The target was the nitrite reductase (NADH) small subunit from Micrococcaceae.

Target sequence: MDSTTSQGTTQGPPAARGKGTRRPSAPDAEGWVDVCAFEDLEVNWGEAAIVAGHEYAVFRTNDDRVFVTDHRDPRSGALVIARGIVGRHGEQHTVASPLYKETYDLTTGQCVAGGEWTLPVYPVRVREGRVQFQPAV

Starting binder sequence: GPYYLLEEAQKLIDKYEGKDEVIVHALENLRGATKKFIENGRSEKTYEKIVYFGGFLKIYTKDDPELHKEISKFVDEHLEKVEALR

This is the structural model for those sequences.
């Protein structure tokens, strides 16, 4: 079991890895959706997830933190953010859009270079090796 | 061994450090994808990620002719060498 946010070792179903593991759960009573196993996320390679018809991008950074944003680039309207370039601007984890090269802070969604666009970001955690987030209401 | 490809990418990363963060990050991602390709069986899936990051670099630099020429030369040579390893 992954050690970053959970204490125990659990064994999930062996057949769900890769496929099916990116099919998010229904929200729990507090609004948390289980989206995938943490170990299925590749560092700096975003994954798209769909929850209730809304598309999100999920990232794992090289220090093993996770982030969830909209998949839709707010400038272009295109569903491209999961393919963005993950990096850093000082201490900020960032993603640069592949279309208009806007670079967004993954914690706040604000452009790091003073652009006018904001990328929605969502609360996220790793619990017992599972990536969970609170989607848009 | 094929790890010289990672060193070639690193030289270019070092050259642009402090000059253009997006180029540096894209080159770092290209280097990481190349490492995974070498280490994980040289799969079509990992090859396609290298192609993706190379393509991003060409598009990102297209409005600066001298930079675009240098980046495109590196990307083209890198992909040629990766293809030879498949």
């Amino acid at each position: 079991m992954d050690s970053t946010t959970s204490q125990g070792t659990t064994q999930g179903p062996p057949a769900a890895r890769g496929k099916g593991t990116r099919r998010p759960s229904a929200p729990d009573a507090e609004g948390w959706v289980d989206v995938c196993a943490f170990e299925d996320l590749e560092v700096n390679w975003g994954e798209a997830a769909i929850v209730a018809g809304h598309e999100y991008a999920v990232f794992r950074t090289n220090d093993d933190r996770v982030f969830v944003t909209d998949h839709r680039d707010p400038r272009s309207g295109a569903l491209v953010i999961a393919r963005g370039i993950v990096g850093r601007h000082g201490e900020q984890h960032t993603v640069a859009s592949p279309l208009y090269k806007e670079t967004y802070d993954l914690t706040t969604g604000q452009c790091v270079a003073g652009g006018e666009w904001t990328l929605p970001v969502y609360p996220v955690r790793v619990r017992e090796g599972r990536v969970q987030f609170q989607p848009a209401v | 061994g094929p790890y010289y490809l990672l060193e070639e990418a690193q030289k270019l990363i070092d050259k642009y450090e402090g000059k253009d963060e997006v180029i540096v990050h894209a080159l770092e991602n290209l280097r990481g994808a190349t490492k995974k390709f070498i280490e994980n069986g040289r799969s079509e899936k990992t090859y396609e990620k290298i192609v993706y990051f190379g393509g991003f670099l060409k598009i990102y630099t297209k409005d600066d002719p001298e930079l675009h020429k240098e980046i495109s030369k590196f990307v083209d040579e890198h992909l040629e060498k990766v293809e030879a390893l498949r």

All structures and outcomes described here come from computed predictions, and none was measured.

## Trial 1: position 21

The first mutation was E to T at position 21, in the binder's second helix. In the starting design, the first incumbent, E21 lay against target H89 and hydrogen bonded to it. The change was predicted to impair binding. Threonine lost both contacts and only grazed target R88. Removing a negative charge near that arginine may have contributed to the cost.

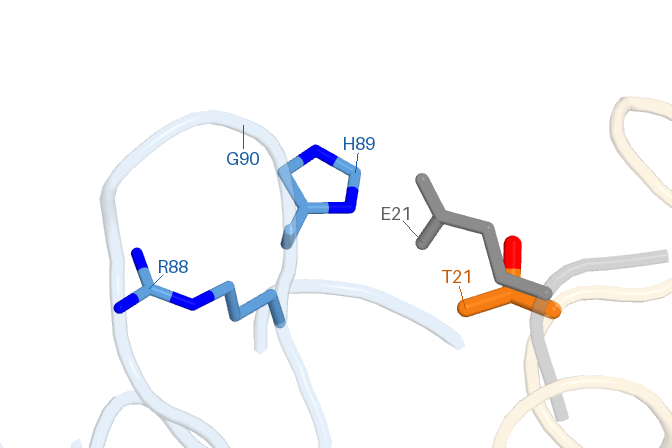
E to T at position 21, with the old side chain gray, the new one orange, and target R88, H89 and G90 blue. These views use one predicted model apiece and draw its polar contacts as dashes; the description keeps to bonds found in a majority of the models.

## Trial 2: position 26

Binder A26 rested against target I85. Changing A to M at position 26 was predicted to impair binding severely. The complex could not be modelled with confidence, so the new contacts were unknown, but a space suited to a methyl group probably could not hold methionine.

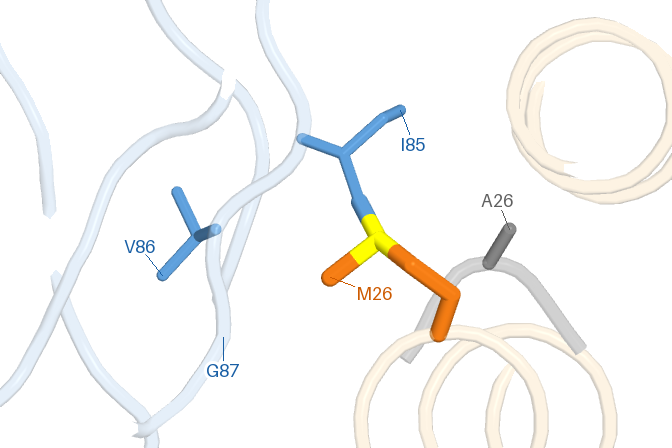
A to M at position 26, with target I85, V86 and G87.

## Trial 3: position 53

In the binder's third helix, F to K at position 53 replaced a ring that touched target W45 and I85. Predicted binding was essentially unchanged, and the incumbent stayed. Lysine still met W45 and added a hydrogen bond to the backbone of target N44, while binder Y52 lost its bond to target R83. Gains and losses may have cancelled.

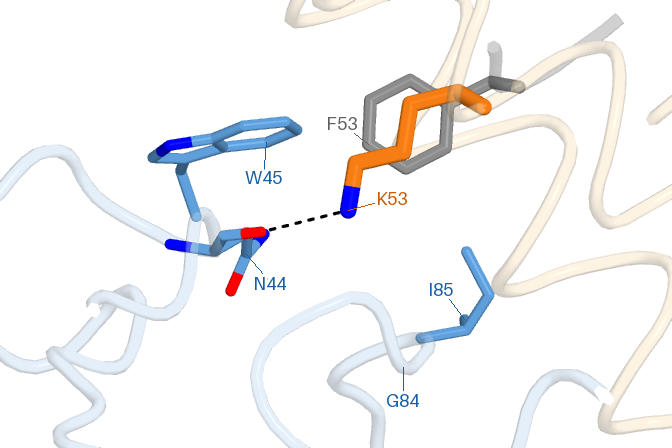
F to K at position 53, with target N44, W45, G84 and I85.

## Trial 4: position 21

The mutation E to D at position 21 shortened the side chain that bonded to target H89. It had little predicted effect on binding and was not kept. Aspartate scarcely reached H89, which suggested that the charge, absent in threonine, mattered more than the hydrogen bond.

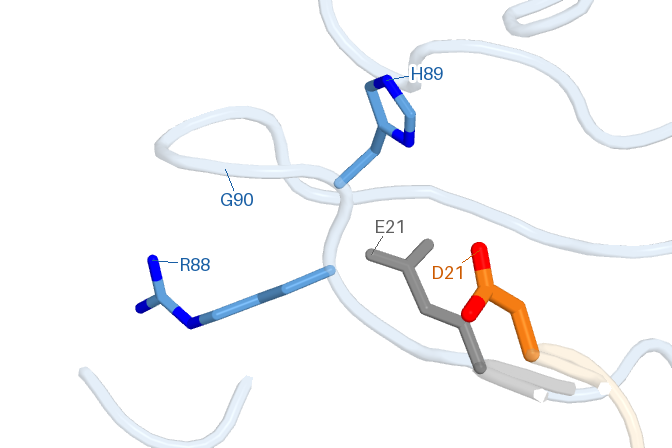
E to D at position 21, with target R88, H89 and G90.

## Trial 5: position 25

Binder H25 lay over target G87 and R88 and hydrogen bonded to the R88 backbone. Substituting H to Y at position 25 was predicted to impair binding greatly, and no reliable bound arrangement emerged. The longer phenol side chain may have fitted poorly so close to the target strand.

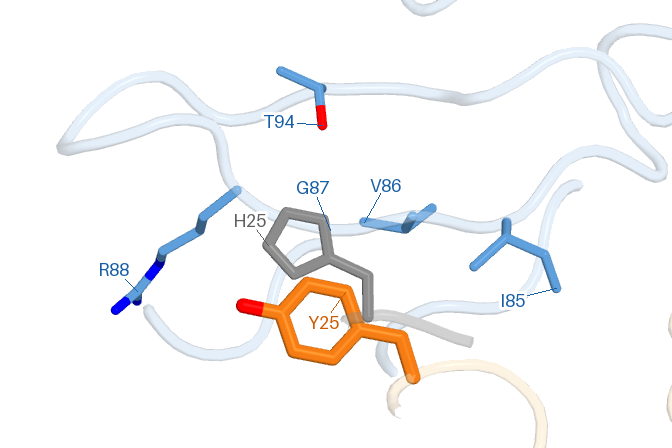
H to Y at position 25, with target I85 through R88 and T94.

## Trial 6: position 29

The mutation N to Y at position 29 replaced an amide that hydrogen bonded to the backbone of target V86. It was predicted to impair binding. Tyrosine kept that bond, added one to target N44 and pressed against N44, I85 and V86. However, binder E21 lost target H89, and binder H25 no longer packed against target R88. The bulky ring probably won its local contacts by shifting the rest of the helix.

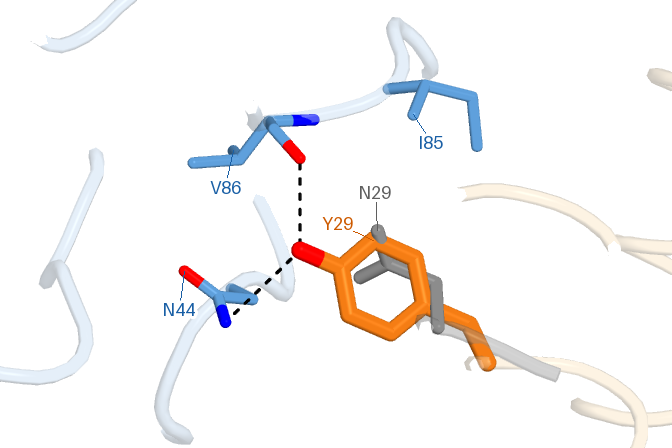
N to Y at position 29, with target N44, I85 and V86.

## Trial 7: position 52

Binder Y52 contacted target W45 and R83, with a hydrogen bond to the R83 backbone. Binding was predicted to suffer from Y to L at position 52. Leucine retained only the W45 contact, presumably because it lacked both the reach and the hydroxyl group needed to engage R83.

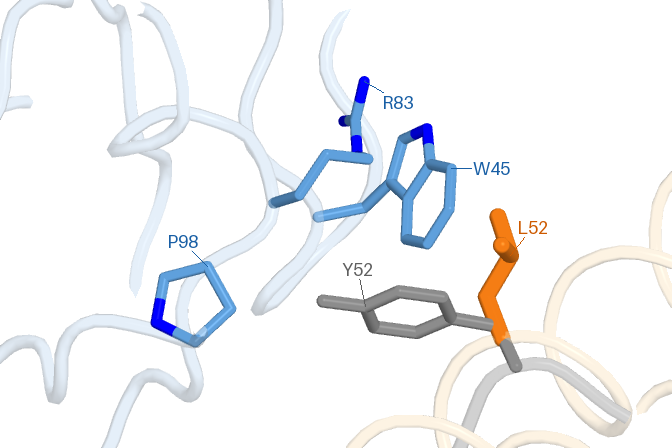
Y to L at position 52, with target W45, R83 and P98.

## Trial 8: position 53

Next, F to L at position 53 put an aliphatic side chain in place of the ring against target W45 and I85. This was predicted to improve binding, and the variant became the incumbent. Leucine itself only brushed I85, but binder K36 gained a salt bridge to target E42, and binder K49 a hydrogen bond to the backbone of target V43. The smaller hydrophobic residue may have let its neighbours settle closer.

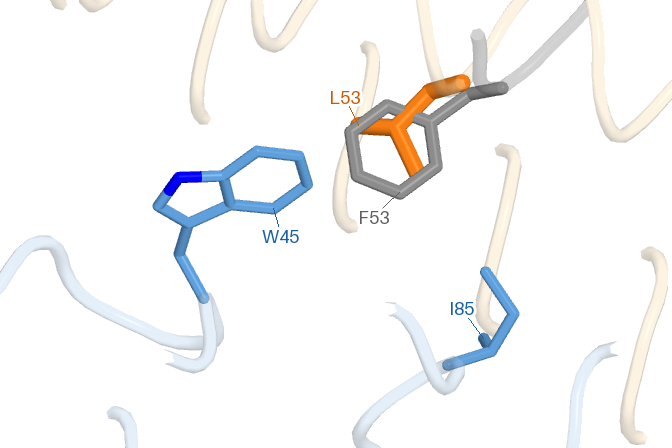
F to L at position 53, with target W45 and I85.

## Trial 9: position 45

In the new incumbent, binder K45 touched target E42, hydrogen bonded to the backbone of target D40 and formed a salt bridge with target E47. Exchanging K to R at position 45 left predicted binding about the same, so lysine stayed. Arginine preserved only the salt bridge, suggesting that charge pairing was the useful part.

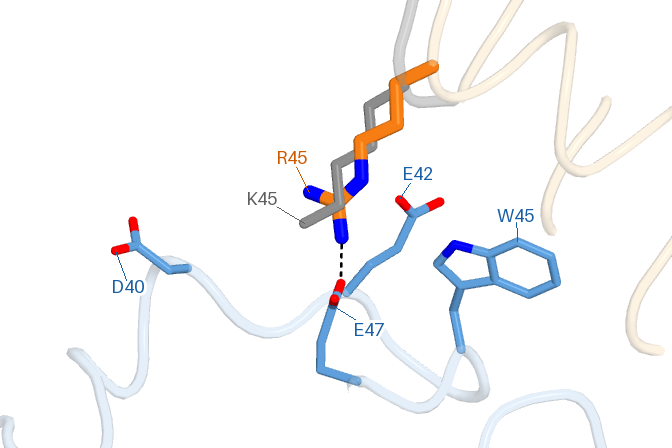
K to R at position 45, with target D40, E42, W45 and E47.

## Trial 10: position 25

The mutation H to F at position 25 removed the imidazole that covered target G87 and R88 and bonded to the R88 backbone. It was predicted to impair binding. Phenylalanine kept the packing but could not form that bond, and binder E21 lost its own bond to target H89. A new salt bridge from binder E28 to target R88 apparently did not compensate.

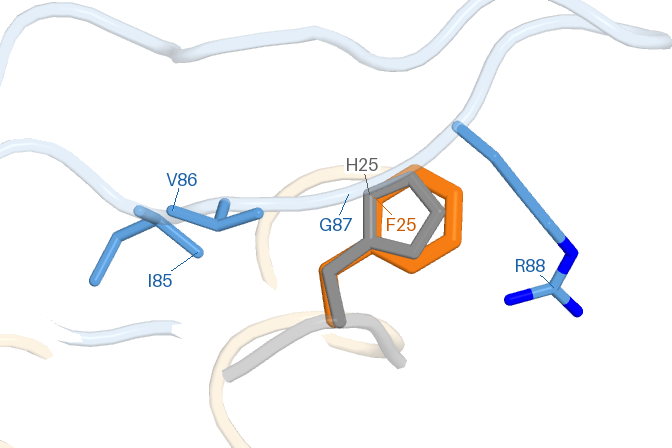
H to F at position 25, with target I85 through R88.

## Trial 11: position 26

With A to E at position 26, an acidic side chain replaced the methyl group facing target I85. The predicted impairment of binding was large, and the binder could not be placed with confidence. Glutamate probably brought too much bulk, as well as a charge that would be costly to bury against isoleucine.

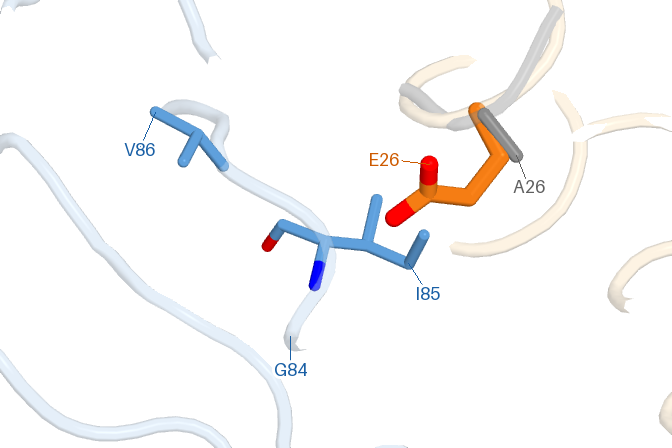
A to E at position 26, laid onto the incumbent's pose, with target G84, I85 and V86.

## Trial 12: position 22

Binder V22 touched target A96, and V to I at position 22 enlarged it by one carbon. The mutation was predicted to improve binding and joined L53 in the incumbent. Isoleucine kept the A96 contact and also reached target K101, probably filling a little more space beside the nonpolar stem of that lysine.

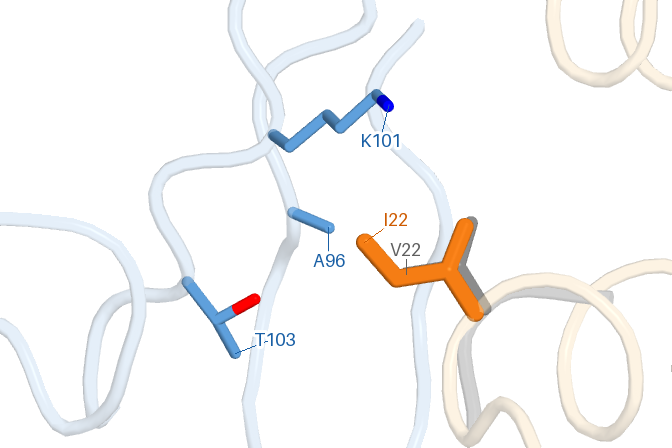
V to I at position 22, with target A96, K101 and T103.

## Trial 13: position 33

Binder A33 had no consistent contact with the target. Mutating A to F at position 33 was predicted to improve binding, and this too was carried forward. The ring settled against target E42 and W45. That added surface seemed to outweigh losses elsewhere, namely the packing of binder A26 against target I85 and the hydrogen bonds to target V43 and N44.

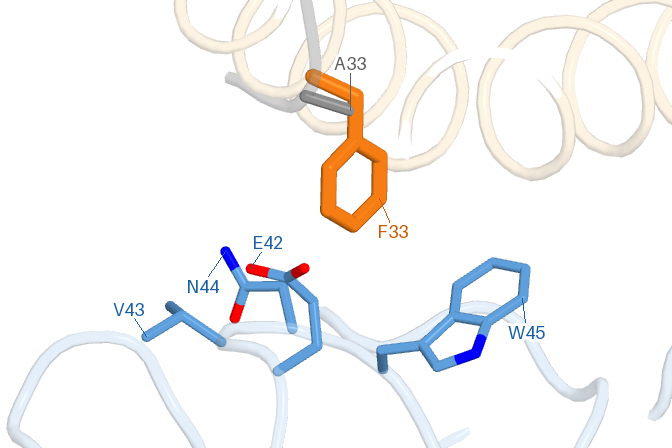
A to F at position 33, with target E42 through W45.

## Trial 14: position 26

By now binder A26 made only glancing contact with target I85. The mutation A to F at position 26 was predicted to impair binding sharply. The new ring did contact I85, but binder F56 lost its hold on the same residue. As with methionine and glutamate, lack of room was the likely cause.

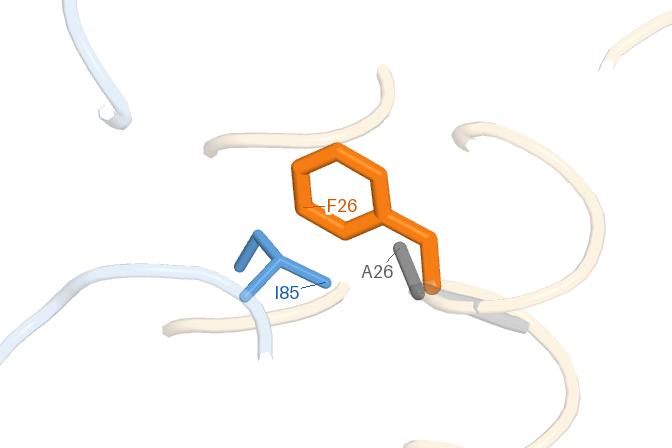
A to F at position 26, with target I85.

## Trial 15: position 22

The mutation I to D at position 22 placed a carboxylate where isoleucine had met target A96 and K101. It was predicted to impair binding. Aspartate merely skimmed target A96, K101 and T103. Despite the nearby positive charge, this patch appeared to prefer nonpolar packing.

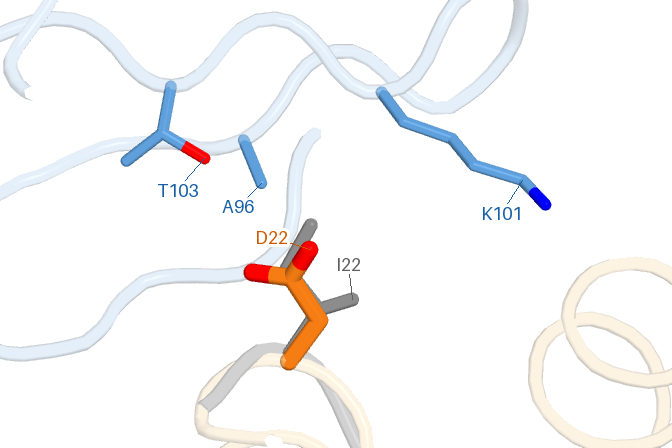
I to D at position 22, with target A96, K101 and T103.

## Trial 16: position 29

Binder N29 still hydrogen bonded to the backbone of target V86 when N to F at position 29 was tried. Binding was predicted to be badly impaired. Phenylalanine lay against target N44, I85 and V86 without that bond. Binder E21 and H25 also lost their hydrogen bonds, and binder I22 lost target K101. The ring probably displaced the helix as tyrosine had, with no polar group to offset the cost.

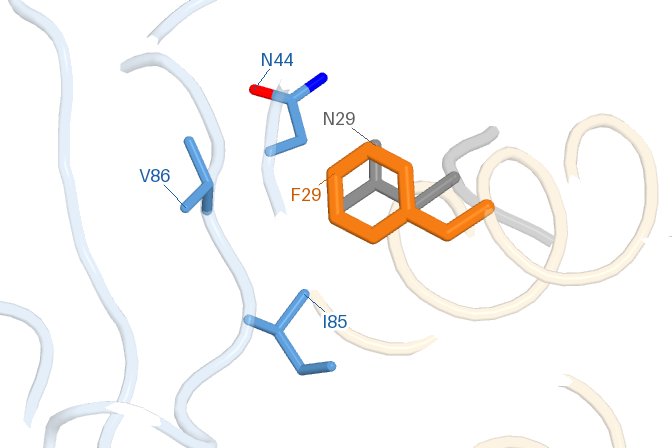
N to F at position 29, with target N44, I85 and V86.

## Trial 17: position 25

With H to N at position 25, an amide replaced the ring that touched target G87 and R88 and bonded to the R88 backbone. Predicted binding held steady, and histidine was retained. Asparagine kept the G87 contact and the backbone bond. Set beside tyrosine and phenylalanine, it suggested that compact hydrogen bonding mattered more here than aromaticity.

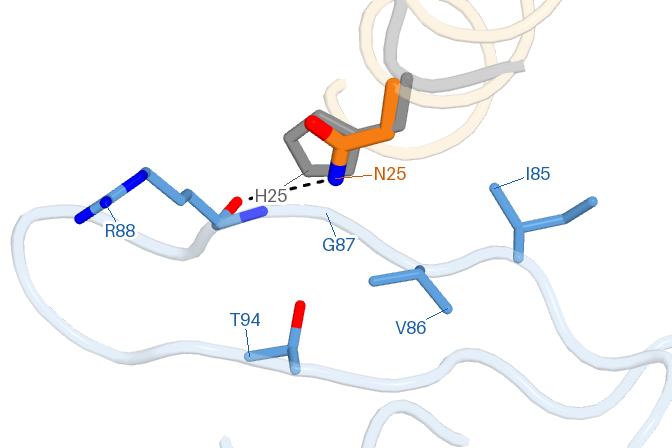
H to N at position 25, with target I85 through R88 and T94.

## Trial 18: position 21

The mutation E to D at position 21 was repeated on the current incumbent, in which E21 hydrogen bonded to target H89. Again it was predicted to be roughly neutral for binding and was not kept. Aspartate made no lasting contact, and binder Y60 lost target K101. These contacts did not explain the tolerance, although the conserved charge might.

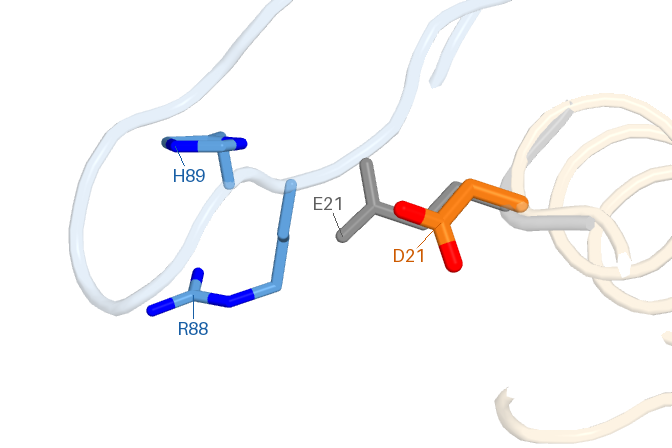
E to D at position 21, with target R88 and H89.

## Trial 19: position 33

Binder F33 rested on target E42 and W45. Changing F to N at position 33 was predicted to impair binding heavily. Asparagine found no stable partner, and although binder N29 regained its hydrogen bond to target N44, this apparently could not replace the broad surface of the ring.

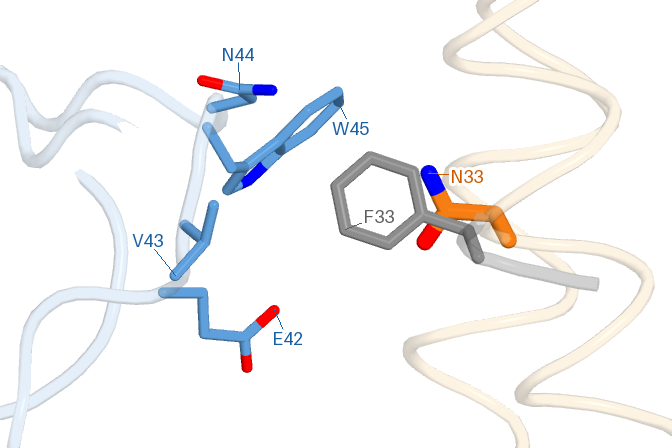
F to N at position 33, with target E42 through W45.

## The final design

The best design was the incumbent from trial 13, which combined F to L at position 53, V to I at position 22 and A to F at position 33. Together these mutations were predicted to improve binding greatly over the start, and the interface was modelled with confidence.

Final binder sequence: GPYYLLEEAQKLIDKYEGKDEIIVHALENLRGFTKKFIENGRSEKTYEKIVYLGGFLKIYTKDDPELHKEISKFVDEHLEKVEALR

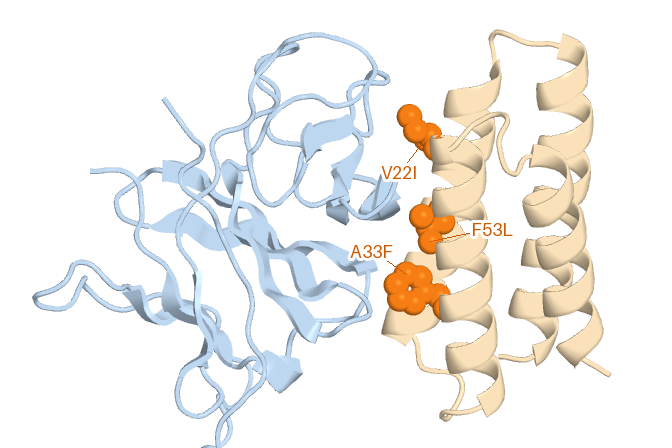
The final complex, with the target pale blue, the binder pale orange and the side chains that differ from the start as orange spheres.

Along the target strand from I85 to H89, the predictions favored compact polar binder residues that could hydrogen bond to the backbone: histidine or asparagine at 25 and asparagine at 29, with a small alanine at 26. On either side they favored nonpolar packing, with isoleucine at 22 against target A96 and K101, and phenylalanine at 33 against target E42 and W45. Either acidic residue served at binder position 21.

On the binder's third helix, they favored tyrosine at 52 to span target W45 and R83, and leucine at 53, while either lysine or arginine served at 45. Binder K36 and K49 paired with target E42, binder F56 covered target I85 and P98, and binder Y60 met target K101, although no trial tested these four positions directly.

The changes to avoid, by these predictions, were larger side chains at 26, phenylalanine or tyrosine at 25 or 29, small polar residues at 22 or 33, threonine at 21 and leucine at 52. Added bulk tended to help on the flanks of the second helix's contact face, but not at its middle, where the helix lay close against the target's backbone.